Substitutions in a minibinder against ribosomal RNA large subunit methyltransferase H

Target, ribosomal RNA large subunit methyltransferase H: MHVRLIAVGKMRERYLAAAAADFRARLRPYHRLEEIEVRAADGAEPERAMRAEGDAILKLLEPSDYVWLLERGGEAFSSEELARRIEALPHRGIARLTLVVAGTYGASEALLARADVRWSLSPLTLLHEWARVLVLEQLYRAAKIARDEPYHH

Starting minibinder: GILSPAEKAEKMARLRAALAGLAKKYGKEHTAYDQASIFLRFLENNDDFTEKEMRDGFSELYKVLMQNDPSIAQYLAN

Predicted starting complex, target first:
């Protein structure tokens, strides 16, 4: 299916960028993946940074977009549940899944209100770059489960 | 700087020990196992990694493991 990943900030660590590239390549048979980087509002106060980043993300969204926001307090899914939820989206008339990784300070109130699903990857605080990599890994794992295929690490 | 071959081997052995412990105790589906295995795969596939890259990766994994299992985290301590 068509998947958009909107993330705030750059991939700075080489090993994380390499991991993201690897999972991106592995996802090619299963999804058409589009990645969009939103500029981090470095140096601004937390509330202003969240608002500026949130406004930039919201400008990329269409009213009809189905949006999952990665958020630590959101809903946790097993890999099997994630696979079932993604597999069901086309049958619900949803052609594109949009995934959002907010910046260091978190999502703005407007972005939280826009999200259709708030998704938790881990109860732990993760660095922004790790969240981007783990989203891709979880999509790959879910695709393998949906097809009853072995997971290749 | 660039790590010597002996230093690389020692650090990779510690990382592999941490992975083995995570797999045995929590299973290969645990987020900490995923993060450690991603870092190990990078090190195995790249001969030109720097001392900074090794240190930064170990530091991040140490923080994650300290929150989950301090005994396994010690494999990654400086």
């Amino acid at each position: 299916m068509h998947v958009r990943l909107i993330a705030v900030g750059k991939m700075r660590e080489r090993y994380l960028a390499a991991a993201a590239a690897d999972f991106r390549a592995r996802l090619r048979p299963y999804h058409r993946l589009e990645e969009i980087e939103v500029r981090a509002a470095d140096g601004a106060e937390p509330e202003r940074a969240m608002r500026a980043e949130g406004d930039a993300i919201l400008k990329l969204l269409e009213p009809s977009d189905y949006v999952w926001l990665l958020e630590r307090g959101g809903e946790a899914f097993s890999s099997e549940e994630l696979a079932r939820r993604i597999e069901a989206l086309p049958h619900r008339g949803i052609a594109r899944l949009t995934l959002v990784v907010a910046g260091t300070y978190g999502a703005s109130e407007a972005l939280l209100a826009r999200a259709d699903v708030r998704w938790s990857l881990s109860p732990l605080t993760l660095l922004h770059e790790w969240a981007r990599v783990l989203v891709l890994e979880q999509l790959y794992r879910a695709a393998k489960i949906a097809r009853d295929e072995p997971y290749h690490h | 700087g660039i790590l010597s071959p002996a230093e690389k081997a020692e650090k990779m052995a510690r990382l592999r020990a941490a992975l083995a412990g995570l797999a045995k105790k929590y299973g290969k589906e645990h987020t900490a196992y995923d993060q450690a295995s991603i870092f190990l795969r990078f090190l195995e596939n790249n001969d030109d990694f720097t001392e900074k890259e090794m240190r930064d990766g170990f530091s991040e994994l140490y923080k994650v493991l300290m929150q989950n299992d301090p005994s396994i985290a010690q494999y990654l301590a400086n």

Nothing was measured experimentally; all structures and effects on binding were computed predictions.

1. Predicted affinity after Gly57Trp stood below that of the starting design, which remained the current lead. Gly57, in binder helix 3, had only grazed target Tyr15, and with tryptophan there the binder could not be placed reliably. The indole may have been too bulky for this position.

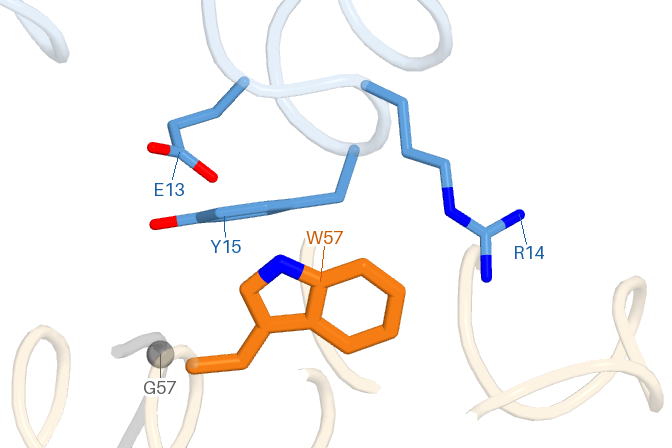
Binder substitution Gly57Trp with target Glu13, Arg14 and Tyr15, showing the old residue in gray, the new side chain in orange and target residues in blue. Here and below, any dashes link polar atoms that lie close in one sampled model; the text goes by what most predictions agree on, which may be fewer bonds.

2. Phe42Asp gave a steep decline in predicted affinity from the current lead. Phe42, in binder helix 2, had rested against target Arg14, Tyr15 and Ala18, whereas the mutant had no dependable binding geometry. Although aspartate can pair with arginine, a short carboxylate apparently could not replace the broad nonpolar face of the ring.

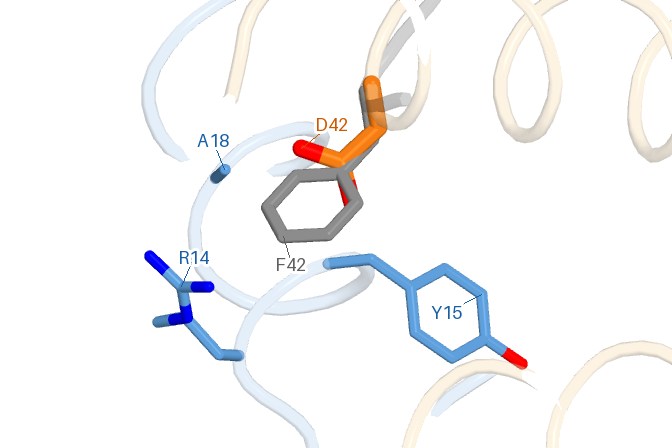
Phe42Asp, superimposed on the earlier design's pose, with target Arg14, Tyr15 and Ala18.

3. Introducing Phe39Tyr produced a large loss of predicted binding. Phe39, in binder helix 2, had packed against target Tyr15, and the mutant's position on the target was uncertain. Tyrosine adds only a hydroxyl, suggesting that the ring tip had little room or no suitable partner for a polar group.

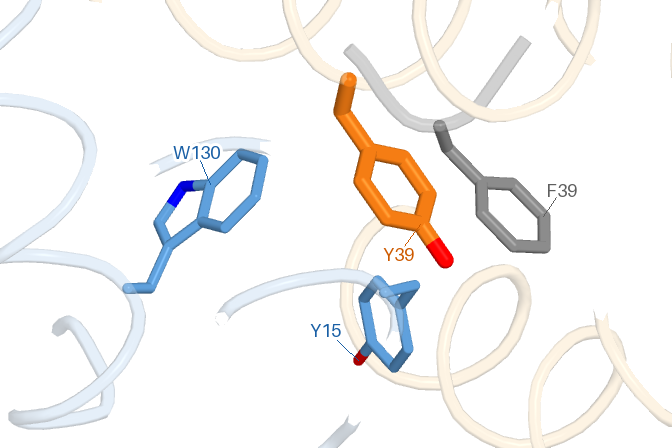
Phe39Tyr with target Tyr15 and Trp130.

4. Relative to the current lead, Ile38Phe lowered the computed affinity. Ile38, in binder helix 2, had lain against target Phe23 and Trp130; with phenylalanine, no well-defined complex emerged. This aromatic patch probably accommodated a compact, branched side chain more easily than another rigid ring.

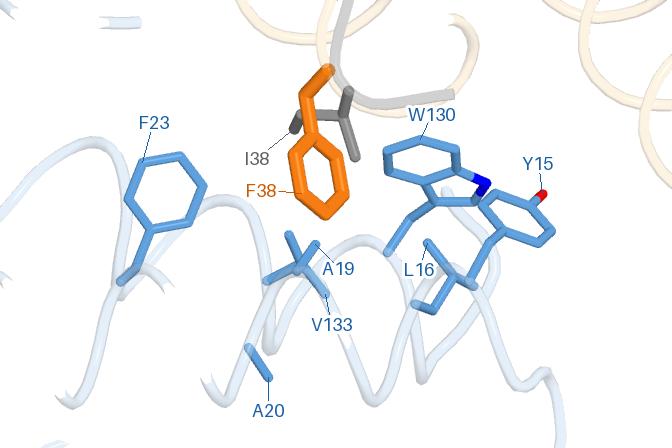
Ile38Phe, superimposed on the earlier design's pose, with target Tyr15, Leu16, Ala19, Ala20, Phe23, Trp130 and Val133.

5. With Gly57Val, predicted affinity stayed about where it was. Valine in binder helix 3 packed against target Tyr15, which glycine had scarcely reached. Elsewhere, binder Asp48 gained a backbone hydrogen bond to target Arg14, while binder Ile38 lost contact with target Trp130. These changes may have offset one another, and glycine was retained.

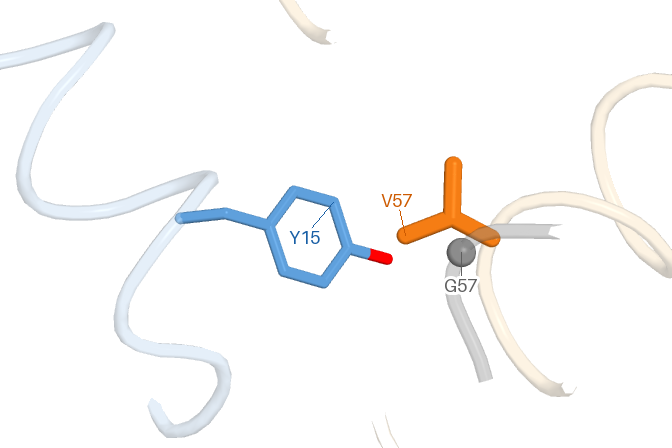
Gly57Val with target Tyr15.

6. Predicted affinity after Asp56Ser stood above that of the current lead. Asp56, in binder helix 3, had held its negative charge close to target Glu13, whereas serine formed a hydrogen bond with that glutamate. Exchanging a likely repulsion for a favorable polar contact plausibly accounted for the gain. This mutant became the current lead.

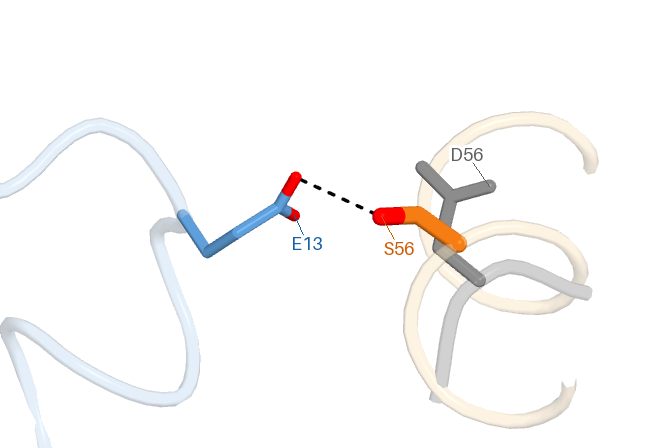
Asp56Ser with target Glu13.

7. Glu60Val registered a decline in modelled affinity from the current lead. Glu60, in binder helix 3, had packed against target Leu127; valine kept that contact and added target Trp130. The extra packing did not explain the result, which suggested that the length or polar tip of glutamate mattered more.

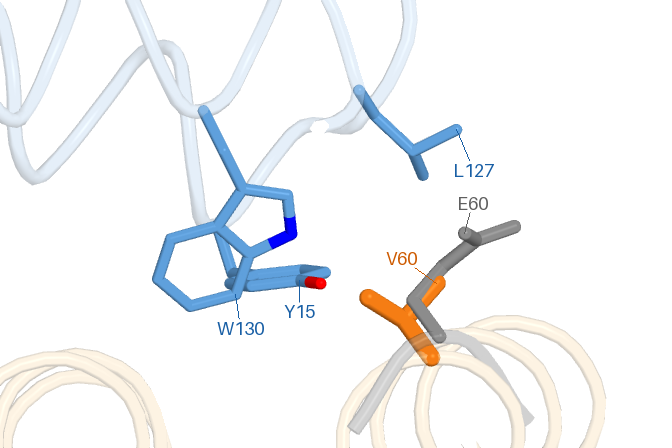
Glu60Val with target Tyr15, Leu127 and Trp130.

8. Introducing Asp48Asn weakened predicted binding. Asp48, in a binder loop, had made both a salt bridge and a backbone hydrogen bond with target Arg14, and asparagine preserved only the latter. Because the two side chains are similar in size and shape, the missing charge was the likely cause.

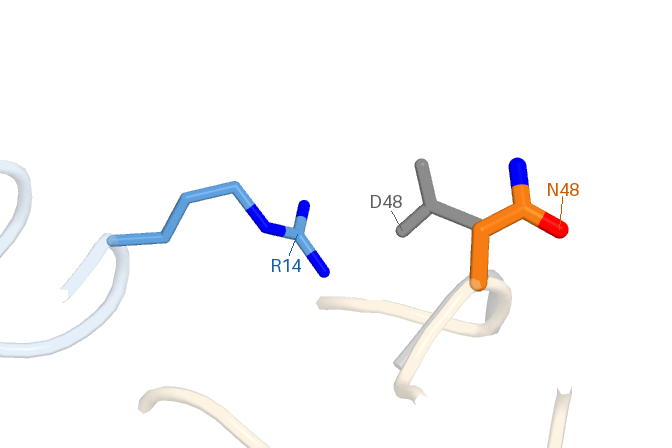
Asp48Asn with target Arg14.

9. Relative to the current lead, Glu60Leu greatly lowered the expected affinity. Leucine in binder helix 3 kept glutamate's contact with target Leu127 and also met target Glu13 and Tyr15, but the binder shifted. Binder Gln35 and Ile38 both left target Trp130, the former hydrogen-bonding to target Ser122 and the latter meeting target Glu137. Binder Phe39 reached target Leu16, and binder Arg41 moved away from the like charge of target Arg26. The packing lost in this rearrangement may have outweighed everything gained.

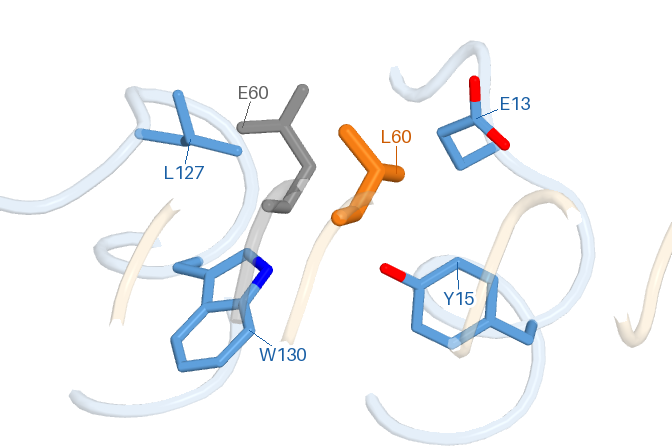
Glu60Leu with target Glu13, Tyr15, Leu127 and Trp130.

10. With His30Trp, predicted affinity fell far below that of the current lead. His30, in a binder loop, had made only glancing contact with target Leu124, and the mutant could not be positioned with confidence. So slight a contact did not explain the loss, although the larger ring might have disturbed the loop.

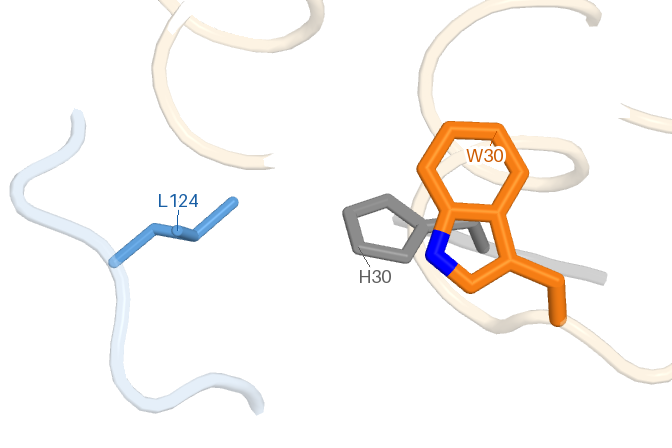
His30Trp with target Leu124.

11. Computed affinity after Gln67Ala stood below that of the current lead. In the lead, Gln67 of binder helix 3 hydrogen-bonded to both the backbone and the side chain of target Thr125, which alanine hardly reached. The binder also shifted: its Gln35 and Ile38 again left target Trp130 for target Ser122 and Glu137, respectively, and its Ala32 met target Leu124. The glutamine amide therefore seemed to help hold the binder in register.

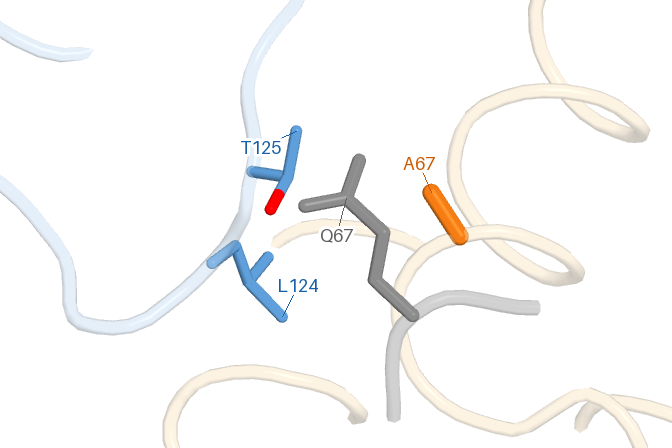
Gln67Ala with target Leu124 and Thr125.

12. Phe42Gly gave a decline in predicted affinity from the current lead. The ring's packing against target Arg14, Tyr15 and Ala18 disappeared, and glycine made no persistent contact. Binder Phe49 now leaned on target Tyr15 and binder Glu29 hydrogen-bonded to target Ser79, evidently without compensating. Together with Phe42Asp, this pointed to a need for the ring's surface, though glycine may also have loosened binder helix 2.

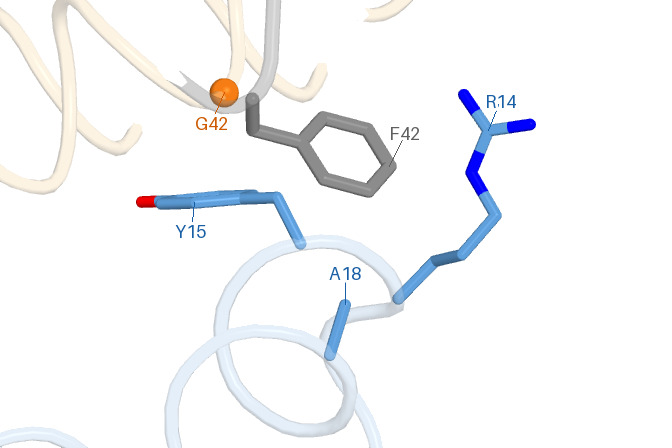
Phe42Gly with target Arg14, Tyr15 and Ala18.

13. Introducing Glu60Asp reduced modelled binding. Aspartate in binder helix 3 retained both the charge and the contact with target Leu127, and added a hydrogen bond to target Tyr15, so the contacts offered no clear explanation. Alongside the valine and leucine mutants, it suggested that the position favored glutamate's combination of reach and charge.

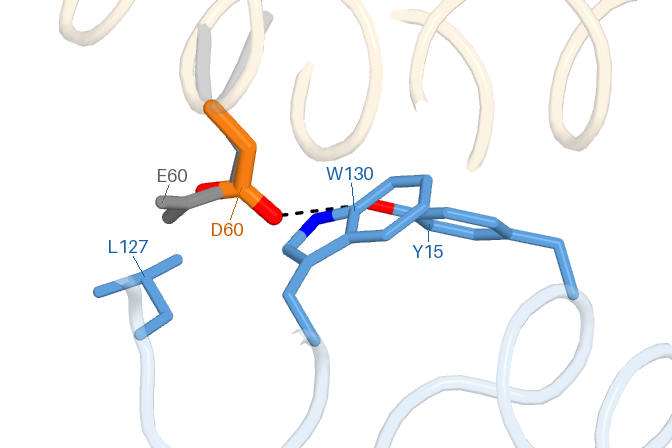
Glu60Asp with target Tyr15, Leu127 and Trp130.

14. Phe39Tyr, this time made in the binder carrying Ser56, sharply lowered predicted affinity relative to the current lead. Tyrosine in binder helix 2 lay against target Tyr15, as phenylalanine had, so no lost contact accounted for the drop. A cost of accommodating the hydroxyl remained a plausible reading in both backgrounds.

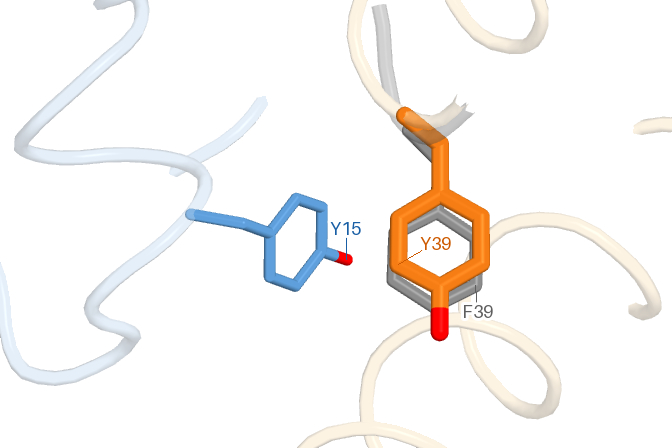
Phe39Tyr with target Tyr15.

15. With Phe49Val, the predicted affinity of the binder for the target rose. Both side chains at this binder loop position only brushed target Arg14. Elsewhere, binder Thr31 gained packing against target Leu134 and binder Asp34 gained a hydrogen bond to target His153, while binder Phe42 lost contact with target Ala18. The benefit was probably indirect, perhaps a subtle change in how helix 2 settled. Val49 was carried forward with Ser56.

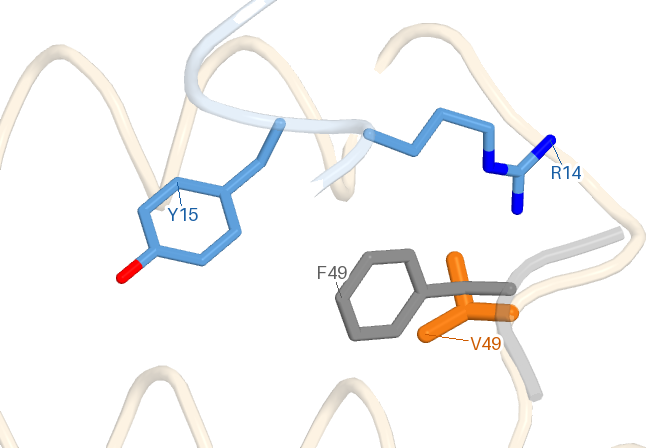
Phe49Val with target Arg14 and Tyr15.

16. Expected affinity after Asp34Thr stood above that of the current lead. Asp34, in binder helix 2, had formed a salt bridge with target Arg141 and a hydrogen bond with target His153, but sat near the negative charge of target Glu137. Threonine instead packed against that glutamate and hydrogen-bonded to the arginine. A neutral hydroxyl apparently suited this patch of mixed charge, even at the price of a salt bridge. Thr34 was kept in the lead.

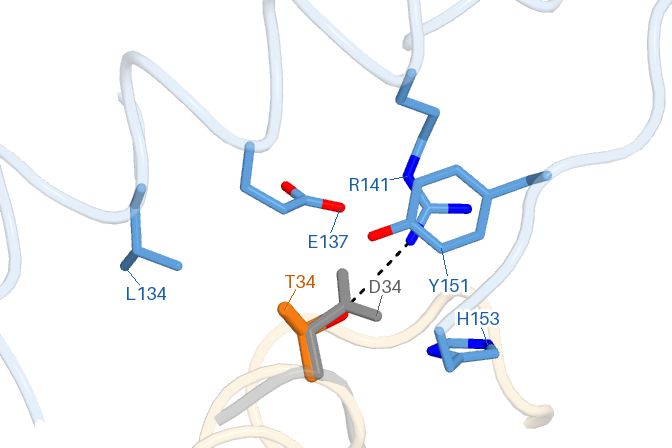
Asp34Thr with target Leu134, Glu137, Arg141, Tyr151 and His153.

17. Thr31Ile showed no appreciable departure from the current lead in predicted affinity. Thr31, in binder helix 2, had rested on target Leu134, and isoleucine extended that contact to target Leu121. The added nonpolar surface seemed to be tolerated without offering an advantage, and threonine stayed.

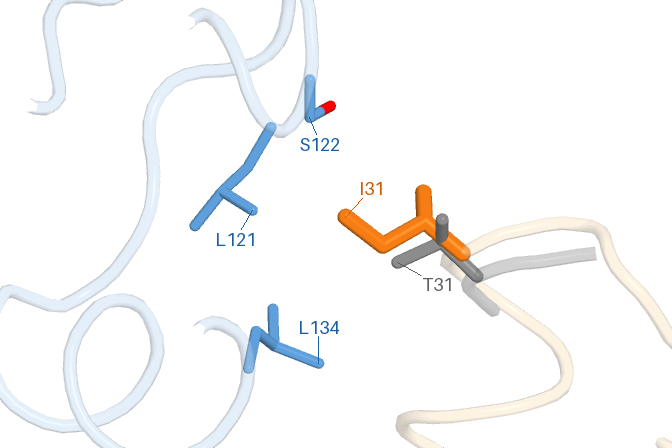
Thr31Ile with target Leu121, Ser122 and Leu134.

18. Introducing Asn68Val improved predicted binding. Asn68, in binder helix 3, had only skimmed target Leu124. Valine packed against it, and the neighboring binder Gln67 gained packing against target Thr125. A small hydrophobic side chain was presumably a better partner for leucine than a polar amide. This mutant became the current lead.

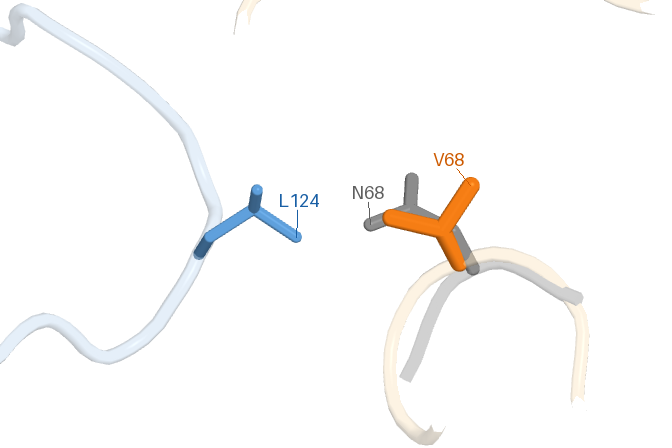
Asn68Val with target Leu124.

19. Relative to the current lead, Gly57Ile greatly lowered the computed affinity. Isoleucine in binder helix 3 packed against target Tyr15, which glycine had merely grazed, but contacts changed along helix 2. Binder Thr31 moved from target Leu134 to target Ser122 and Leu124, binder Tyr33 lost target His153, and binder Thr34 lost its hydrogen bond to target Arg141. Added bulk here may have disturbed distant contacts, a cost that valine had roughly offset in an earlier background. Size alone did not order the results, since tryptophan had brought a smaller predicted decline.

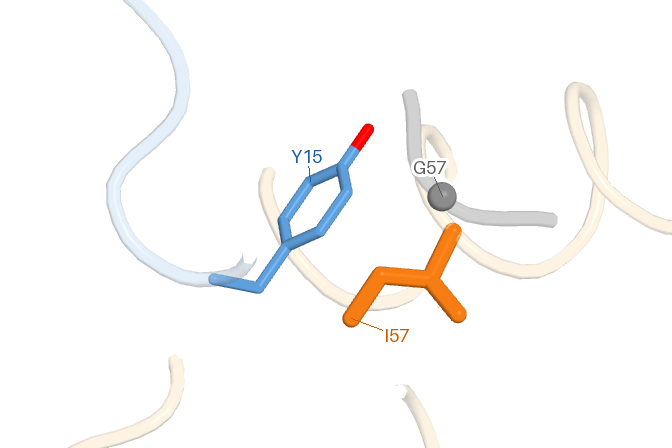
Gly57Ile with target Tyr15.

The best design overall was mutant 18, which combined Asp34Thr, Phe49Val, Asp56Ser and Asn68Val. It ranked far above the starting design in predicted binding, and its interface was modelled with confidence.

Final minibinder: GILSPAEKAEKMARLRAALAGLAKKYGKEHTAYTQASIFLRFLENNDDVTEKEMRSGFSELYKVLMQVDPSIAQYLAN

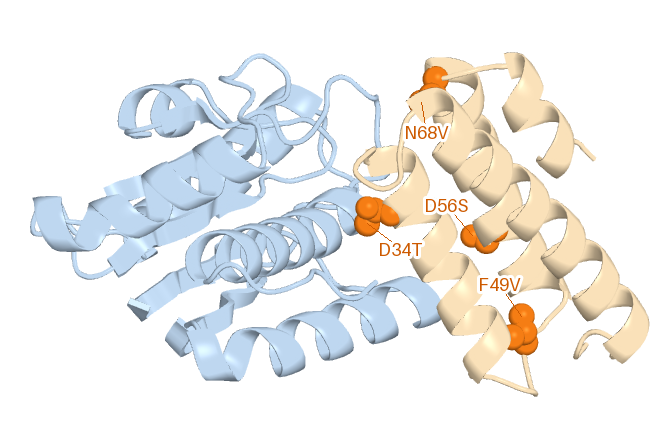
The whole final complex, with the target in pale blue, the binder in pale orange and side chains that differ from the start as orange spheres.

The predictions favored an interface centered on binder helix 2. There, phenylalanines at 39 and 42 lay against target Tyr15, the branched aliphatic Ile38 met target Ala19, Phe23 and Trp130, and binder Gln35 packed against target Trp130 and Leu134. Salt bridges joined binder Asp48 and Glu53 to target Arg14, and binder Arg41 to target Asp22, although binder positions 35, 41 and 53 were never varied. Near target Glu13 and Glu137, small neutral hydroxyl residues were preferred to aspartate at binder positions 56 and 34. Along the target loop from Leu124 to Leu127, the favored binder residues were a full-length glutamate at 60, a hydrogen-bonding glutamine at 67 and a small hydrophobic valine at 68. Valine was also preferred at binder position 49, probably for indirect reasons.

On the binder, the predictions disfavored removing the ring at 42, the charge at 48 or the amide at 67, adding a hydroxyl at 39, and replacing Glu60 with a shorter or nonpolar residue. They also disfavored larger aromatic residues at 30 and 38, and isoleucine or tryptophan at 57. Additional contacts did not by themselves improve predicted binding, particularly when they came at the expense of packing against target Trp130.